# A minibinder against a coagulation factor 5/8 type-like protein

The starting design was a helical minibinder of 68 residues, directed at a coagulation factor 5/8 type-like protein from Paenibacillaceae.

Target sequence: MRRSSCGEWLTHEFFLVINEFEFKDRYEWYSTDRHIWENKAVLSDDIILYMMDFLNWVPSFNPETKESGNGLNYYGITVIHNVGADKLISVLDKWLNLFDEAPDTFSLRGDTIWKEEDNGEGYWEQTINRMNRERMQSELNQLIGLAVKATNNNQLIIHFGI

Starting binder: MSPAQEILVSKAYKEVFQKARSRGLTPEDAKDKEIILPIIREVAKEMGLSKEEYDRLVAIIFARQGIN

Predicted complex (target, then binder):
């Protein structure tokens, strides 16, 4: 059985948006607004899940509930204002530097999934994601670059989860 | 759609690609309607998606995967 990297299947999308941005539902977004965005960063779910606890230190806004919070809405939409963008840059820069110490390829613990056997019984399995250091650092750099643009231009980042 | 429905569709999205991956399919296979639609239907049935939720799931998958 052949396995592809997770980054080609499940991704998180980040877009630079103007300050006057108003949230619309996901369907409308993908139908009309998505292809007009000038800047985006696409990060694999493997990377986001691995860093999720640290991304929870980043101030954010949930446009669906209209509430301020922290971190990314994994199954939803997240807005990151300039204060959050500054924190995001700081956190990701530390991770970028840490990965300089990694070998060219390495393994990270991934999501825990439910495995069900034919007899109806099951178990939880810890997934293992094989990572390419250069690709991972490139994805982090794309998001850092987007966040720098957001703070420099007084713009926002919108994140689309899975 | 309600926020709860949007979350359900997102979970189904993830399940479609986890199922495809576990069956040894490639990312290129996922861009083939003939291959991916049966998996989408299977997941929609397993998770009890309404027609509205199913249509939204298909639309999002096609948009993100560049189908049509």
């Amino acid at each position: 059985m052949r396995r592809s990297s997770c980054g080609e299947w499940l991704t998180h999308e980040f877009f630079l948006v103007i300050n006057e941005f108003e949230f619309k539902d996901r369907y409308e977004w993908y139908s009309t607004d998505r292809h007009i965005w000038e800047n985006k960063a696409v990060l694999s779910d493997d990377i986001i899940l691995y860093m999720m606890d640290f991304l929870n230190w980043v101030p954010s806004f949930n446009p669906e509930t209209k509430e301020s919070g922290n971190g990314l809405n994994y199954y939803g939409i997240t807005v990151i204002h300039n204060v959050g963008a500054d924190k995001l840059i700081s956190v990701l820069d530390k991770w970028l530097n840490l990965f300089d110490e990694a070998p060219d390829t390495f393994s990270l613990r991934g999501d825990t999934i439910w495995k069900e056997e034919d007899n109806g019984e099951g178990y939880w399995e810890q997934t293992i994601n094989r990572m390419n250091r250069e690709r991972m650092q490139s994805e982090l750099n794309q998001l850092i670059g987007l966040a720098v643009k957001a703070t420099n231009n007084n713009q926002l980042i919108i994140h689309f989860g899975i | 759609m309600s926020p709860a429905q949007e979350i359900l569709v997102s979970k189904a999205y993830k399940e479609v690609f986890q199922k495809a991956r576990s069956r040894g399919l490639t990312p290129e296979d996922a861009k083939d309607k003939e291959i991916i639609l049966p998996i989408i239907r299977e997941v929609a049935k397993e998770m009890g998606l309404s027609k509205e939720e199913y249509d939204r799931l298909v639309a999002i998958i096609f948009a993100r995967q560049g189908i049509n």

Nothing was measured in a laboratory: structures and outcomes alike were computed.

The binder's first helix lay across the target's Y75, Y74, L10 and W9, and its second helix also reached W9. Its fourth helix rested against the target's Y27 and Y30. There, binder R64 formed a salt bridge with target E13 and hydrogen bonds to the Y30 side chain and the backbone of T11 and G161.

Each mutant was made from, and compared with, the best design so far, called the template. All substitutions were in the binder.

## Q18P

Engineered into the template, Q18P was predicted to loosen binding greatly. Glutamine had only grazed target D111, yet the mutant could not be placed reliably on the target. Proline lacks a backbone amide hydrogen and probably disturbed the first helix.

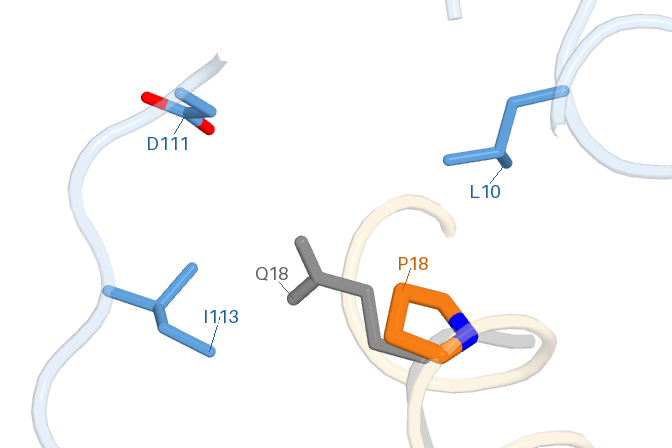
Q18P, laid onto the earlier design's pose near target L10, D111 and I113, with the old side chain gray, the new one orange and target residues blue. The close-ups each come from a single predicted structure, whose polar contacts are dashed; some don't hold up in repeat predictions, and the text doesn't count them.

## R64K

R64K was expected to leave the binder less able to bind. Lysine kept the interactions with target T11 and Y30 but lost the G161 hydrogen bond and the E13 salt bridge, while binder A63 lost contact with Y30. A single amino group apparently could not serve as many partners as arginine's broad guanidinium.

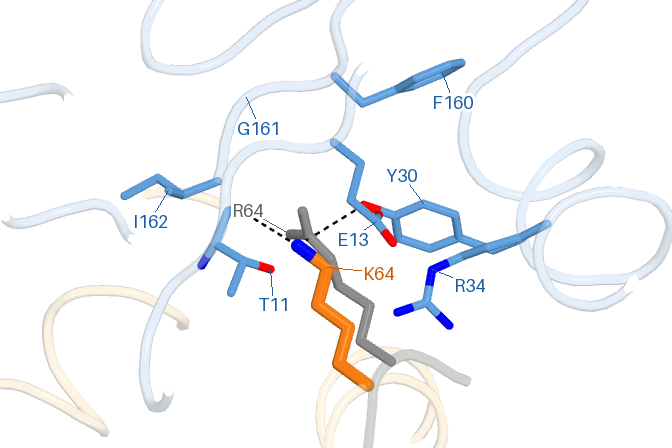
R64K with target T11, E13, Y30 and G161.

## E6W

The E6W mutant bound better in the prediction. Glutamate had sat near the like charge of target D25, whereas tryptophan lay against target R26 and Y27. Relief of repulsion and added aromatic contact may both have helped. This mutant became the template.

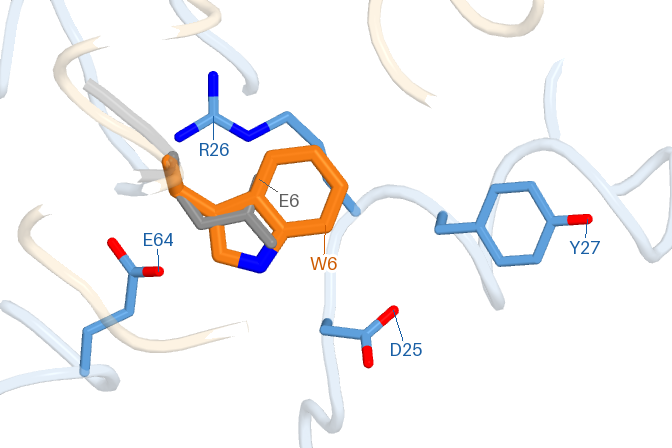
E6W with target D25, R26 and Y27.

## F17L and A30Q

Together, F17L and A30Q appeared to hurt predicted binding severely. Binder F17 had covered target W9 and L10, and binder A30 had also touched W9. The mutant had no dependable placement, and the loss could not be assigned to either substitution.

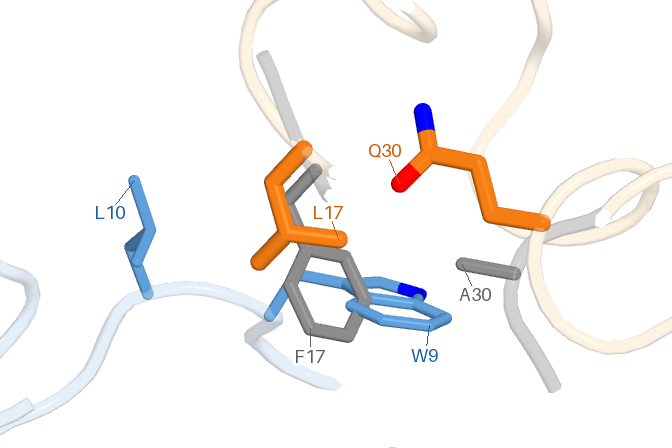
F17L and A30Q with target W9 and L10.

## P3E

P3E boosted the computed affinity. Proline had made no lasting target contact, and glutamate came near the like charge of target E64, so the contacts did not explain the gain. The substitution was carried forward with E6W.

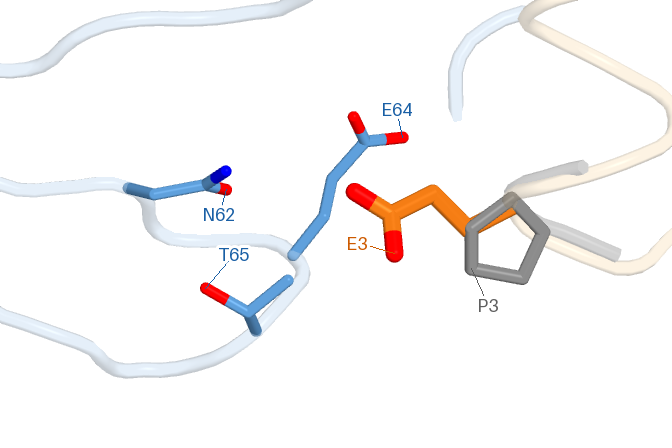
P3E with target N62, E64 and T65.

## R64Q

Introduced into the new template, R64Q sharply weakened modelled binding, leaving no trustworthy bound arrangement. Glutamine is shorter than arginine and neutral, and probably could not span the target's T11, E13, Y30 and G161.

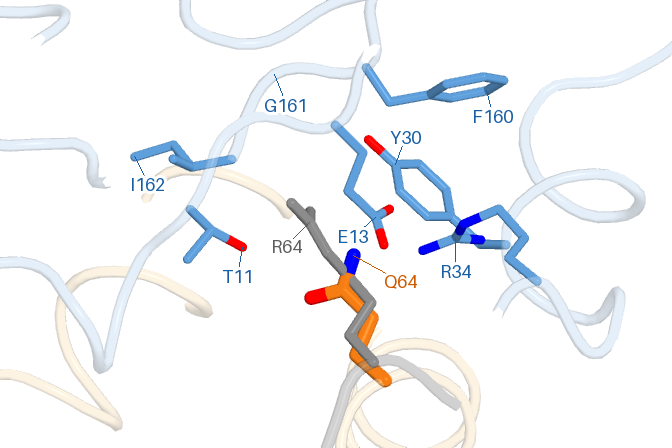
R64Q with target T11, E13, Y30 and G161.

## R21V

R21V was predicted to leave the binder far less able to bind. Valine still touched target W9, and both it and binder Q18 gained contact with target C6, but binder K14 lost its packing against target Y74. The short, branched residue may have altered how the first helix sat, despite the added contacts.

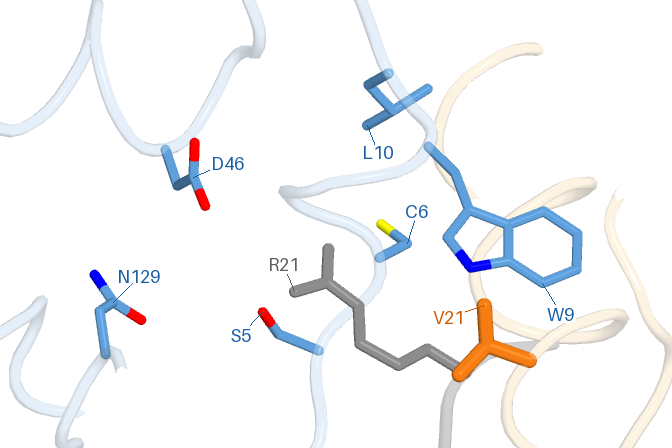
R21V with target S5, C6 and W9.

## E3P and Q18S

The mutant carrying E3P and Q18S bound much worse in the model. Neither new residue held a steady contact, where the old ones had been near target E64 and D111, respectively. Restoring proline undid an earlier gain, but the share due to serine remained unknown.

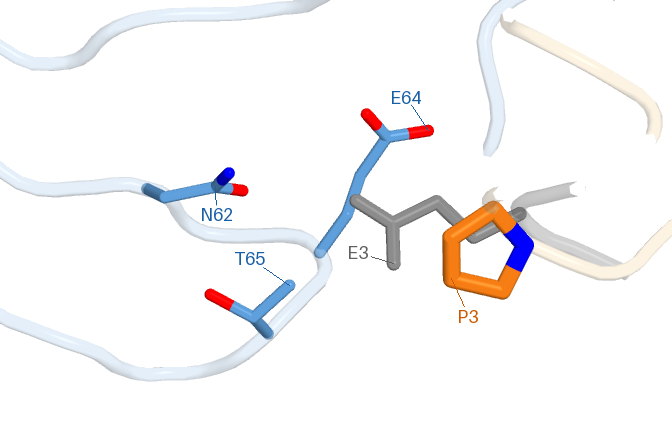
E3P with target N62, E64 and T65.

## P27Q

P27Q seemed neutral for predicted binding. Glutamine kept the contact with target W9 and added a hydrogen bond to the backbone of target E8. Binder E3, Q18 and R21 also gained contacts, with target N62, C6 and S5, respectively. These additions brought no clear benefit, and the template kept its proline.

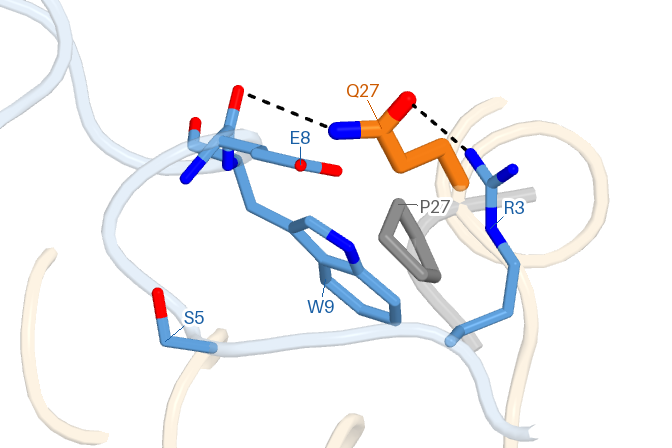
P27Q with target E8 and W9.

## I7M and R56L

I7M with R56L compromised the computed affinity. The new side chains kept their respective target partners, Y75 and Y27, and binder W6 gained contact with target Y30. However, binder S10 lost its hydrogen bonds to the backbone of target Y75 and I162, which may have accounted for the decline. Either substitution could have been responsible.

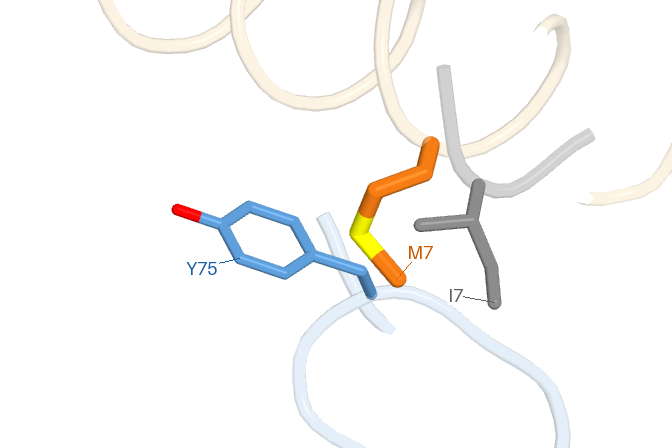
I7M with target Y75.

## L25N and R64T

Built into the template together, L25N and R64T were predicted to loosen binding drastically. No convincing complex emerged. Leucine, in a binder loop, had only brushed target W9. Threonine's inability to reproduce the arginine network was the likelier cause, given the earlier results at position 64, although it was not tested alone.

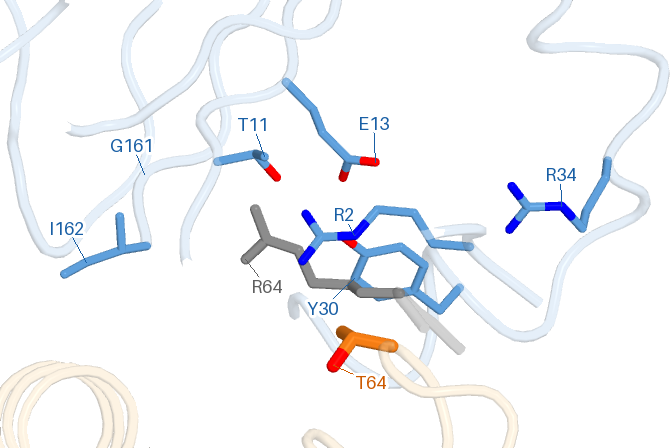
R64T with target T11, E13, Y30 and G161.

## I7F and R64A

I7F with R64A was expected to leave the binder much less able to bind. Again the placement was uncertain. Alanine removed every side-chain hydrogen-bond donor at position 64, which might alone have sufficed, so little could be learned about phenylalanine beside target Y75.

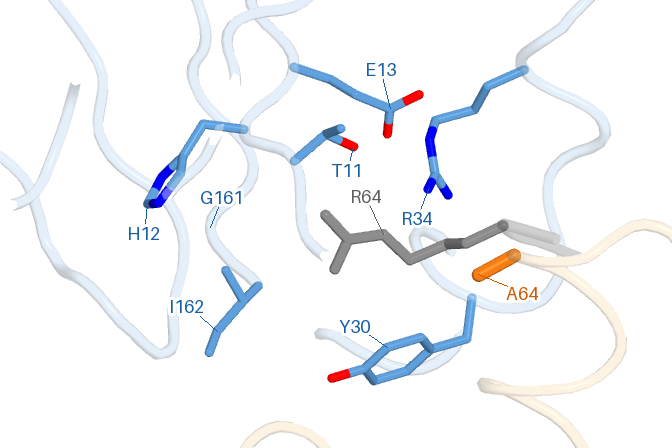
R64A with target T11, E13, Y30 and G161.

## E3D and T26K

The mutant with E3D and T26K was modelled as binding far worse. Aspartate made only faint contact with target E64 and T65, and lysine, like threonine before it, skimmed target W9. Binder S10 lost its hydrogen bond to the backbone of target I162, but these small changes did not readily explain so large a loss.

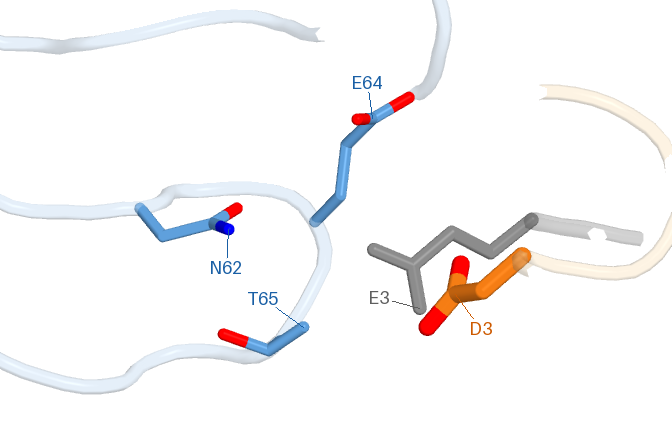
E3D with target N62, E64 and T65.

## I7V and F17M

I7V and F17M together appeared to help predicted binding. The target partners were unchanged: Y75 for valine, and W9 and L10 for methionine. A smaller branched residue and a more flexible one may have fitted these nonpolar surfaces better, though neither could be credited alone. Both entered the template.

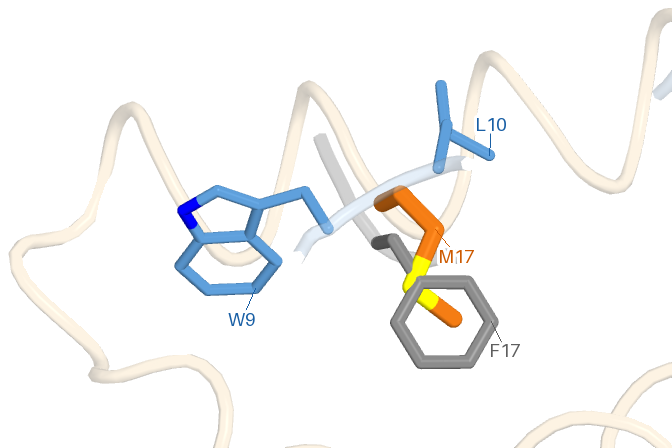
F17M with target W9 and L10.

## M17F and R64K

M17F with R64K greatly reduced the computed affinity. Phenylalanine returned to target W9 and L10, and binder A30 regained contact with W9. Lysine still lay against target Y30 but made none of arginine's hydrogen bonds to T11, G161 or Y30. That loss agreed with the earlier lysine mutant, though the reversion at position 17 may have contributed.

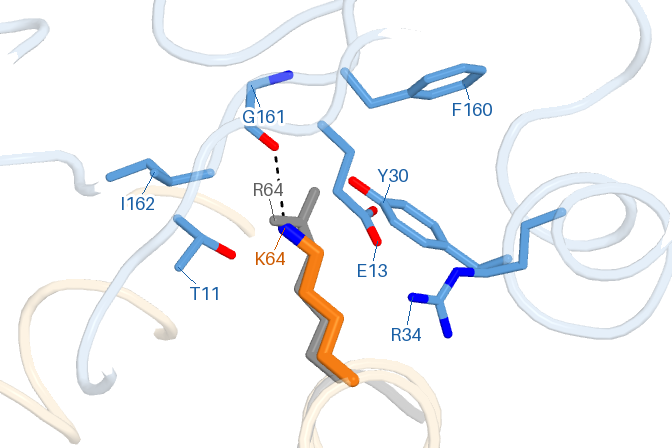
R64K with target T11, Y30 and G161.

## Q18R

Placed in the template, Q18R preserved predicted binding. Glutamine had by now formed a hydrogen bond with target D111, whereas arginine found no lasting partner despite its complementary charge. That bond therefore seemed dispensable, and the template was left unchanged.

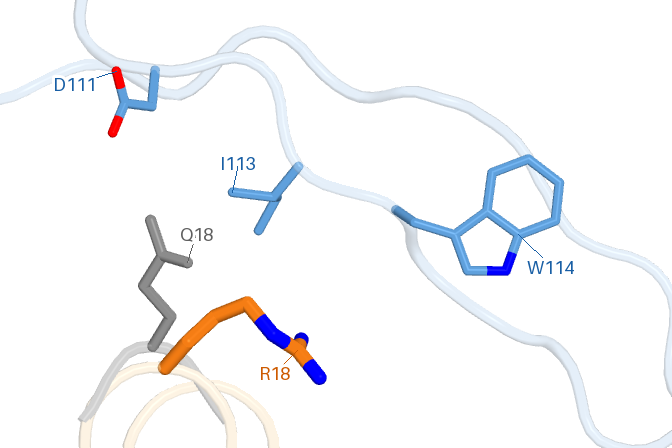
Q18R with target D111, I113 and W114.

## L25I and A63L

L25I with A63L was predicted to leave the binder better able to bind. Isoleucine only brushed target S4 and W9. At position 63, alanine had touched target Y30 and made a backbone hydrogen bond to target R34; leucine lost that bond but nestled against target Y27, Y30 and S31. Binder A30 and R64 gained contacts with target W9 and I162, respectively. Leucine's wider nonpolar contact was the more evident explanation, though it was not isolated. Both substitutions were kept.

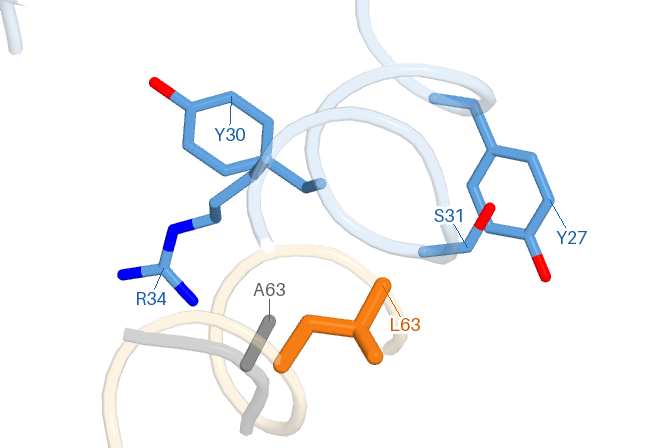
A63L with target Y27, Y30, S31 and R34.

## The final design

This last mutant was the best overall, combining P3E, E6W, I7V, F17M, L25I and A63L. Its predicted binding was far better than that of the starting design, and its interface was modelled with confidence.

Final binder: MSEAQWVLVSKAYKEVMQKARSRGITPEDAKDKEIILPIIREVAKEMGLSKEEYDRLVAIIFLRQGIN

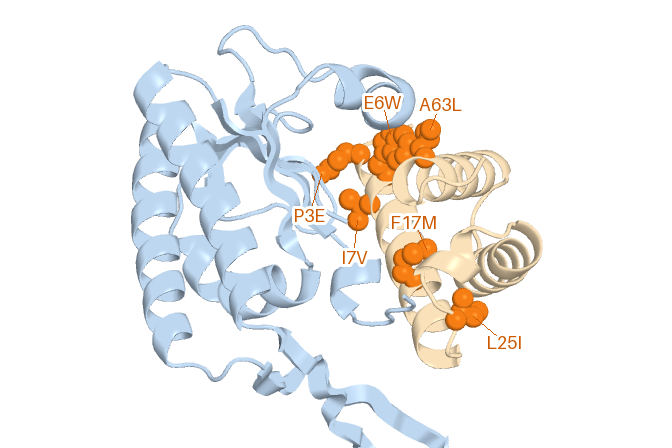
The whole final complex, with the target pale blue, the binder pale orange and the side chains that differ from the start as orange spheres.

## What the target wanted from a binder

The predictions favored arginine at binder position 64, hydrogen-bonded to target Y30 and the backbone of T11 and G161. Every mutant that replaced it fared worse, even with lysine.

They also favored nonpolar cover for the target's aromatic residues. Binder W6 lay against target R26 and Y27, in place of an acid near D25. Within paired changes, binder L63 suited target Y27 and Y30, V7 suited Y75, and M17 suited W9 and L10. The long side chain of binder R21 was preferred to valine beside W9. Binder S10 and K14 supplied hydrogen bonds to target R26, I162 and Y74, although neither was varied. Glutamate was preferred to proline at binder position 3, for unclear reasons.

The predictions argued against shortening R64 or R21, putting proline at position 18, and making changes that cost S10 its bonds to the target backbone. Extra contacts at the edge of the site were not in themselves enough to improve modelled binding.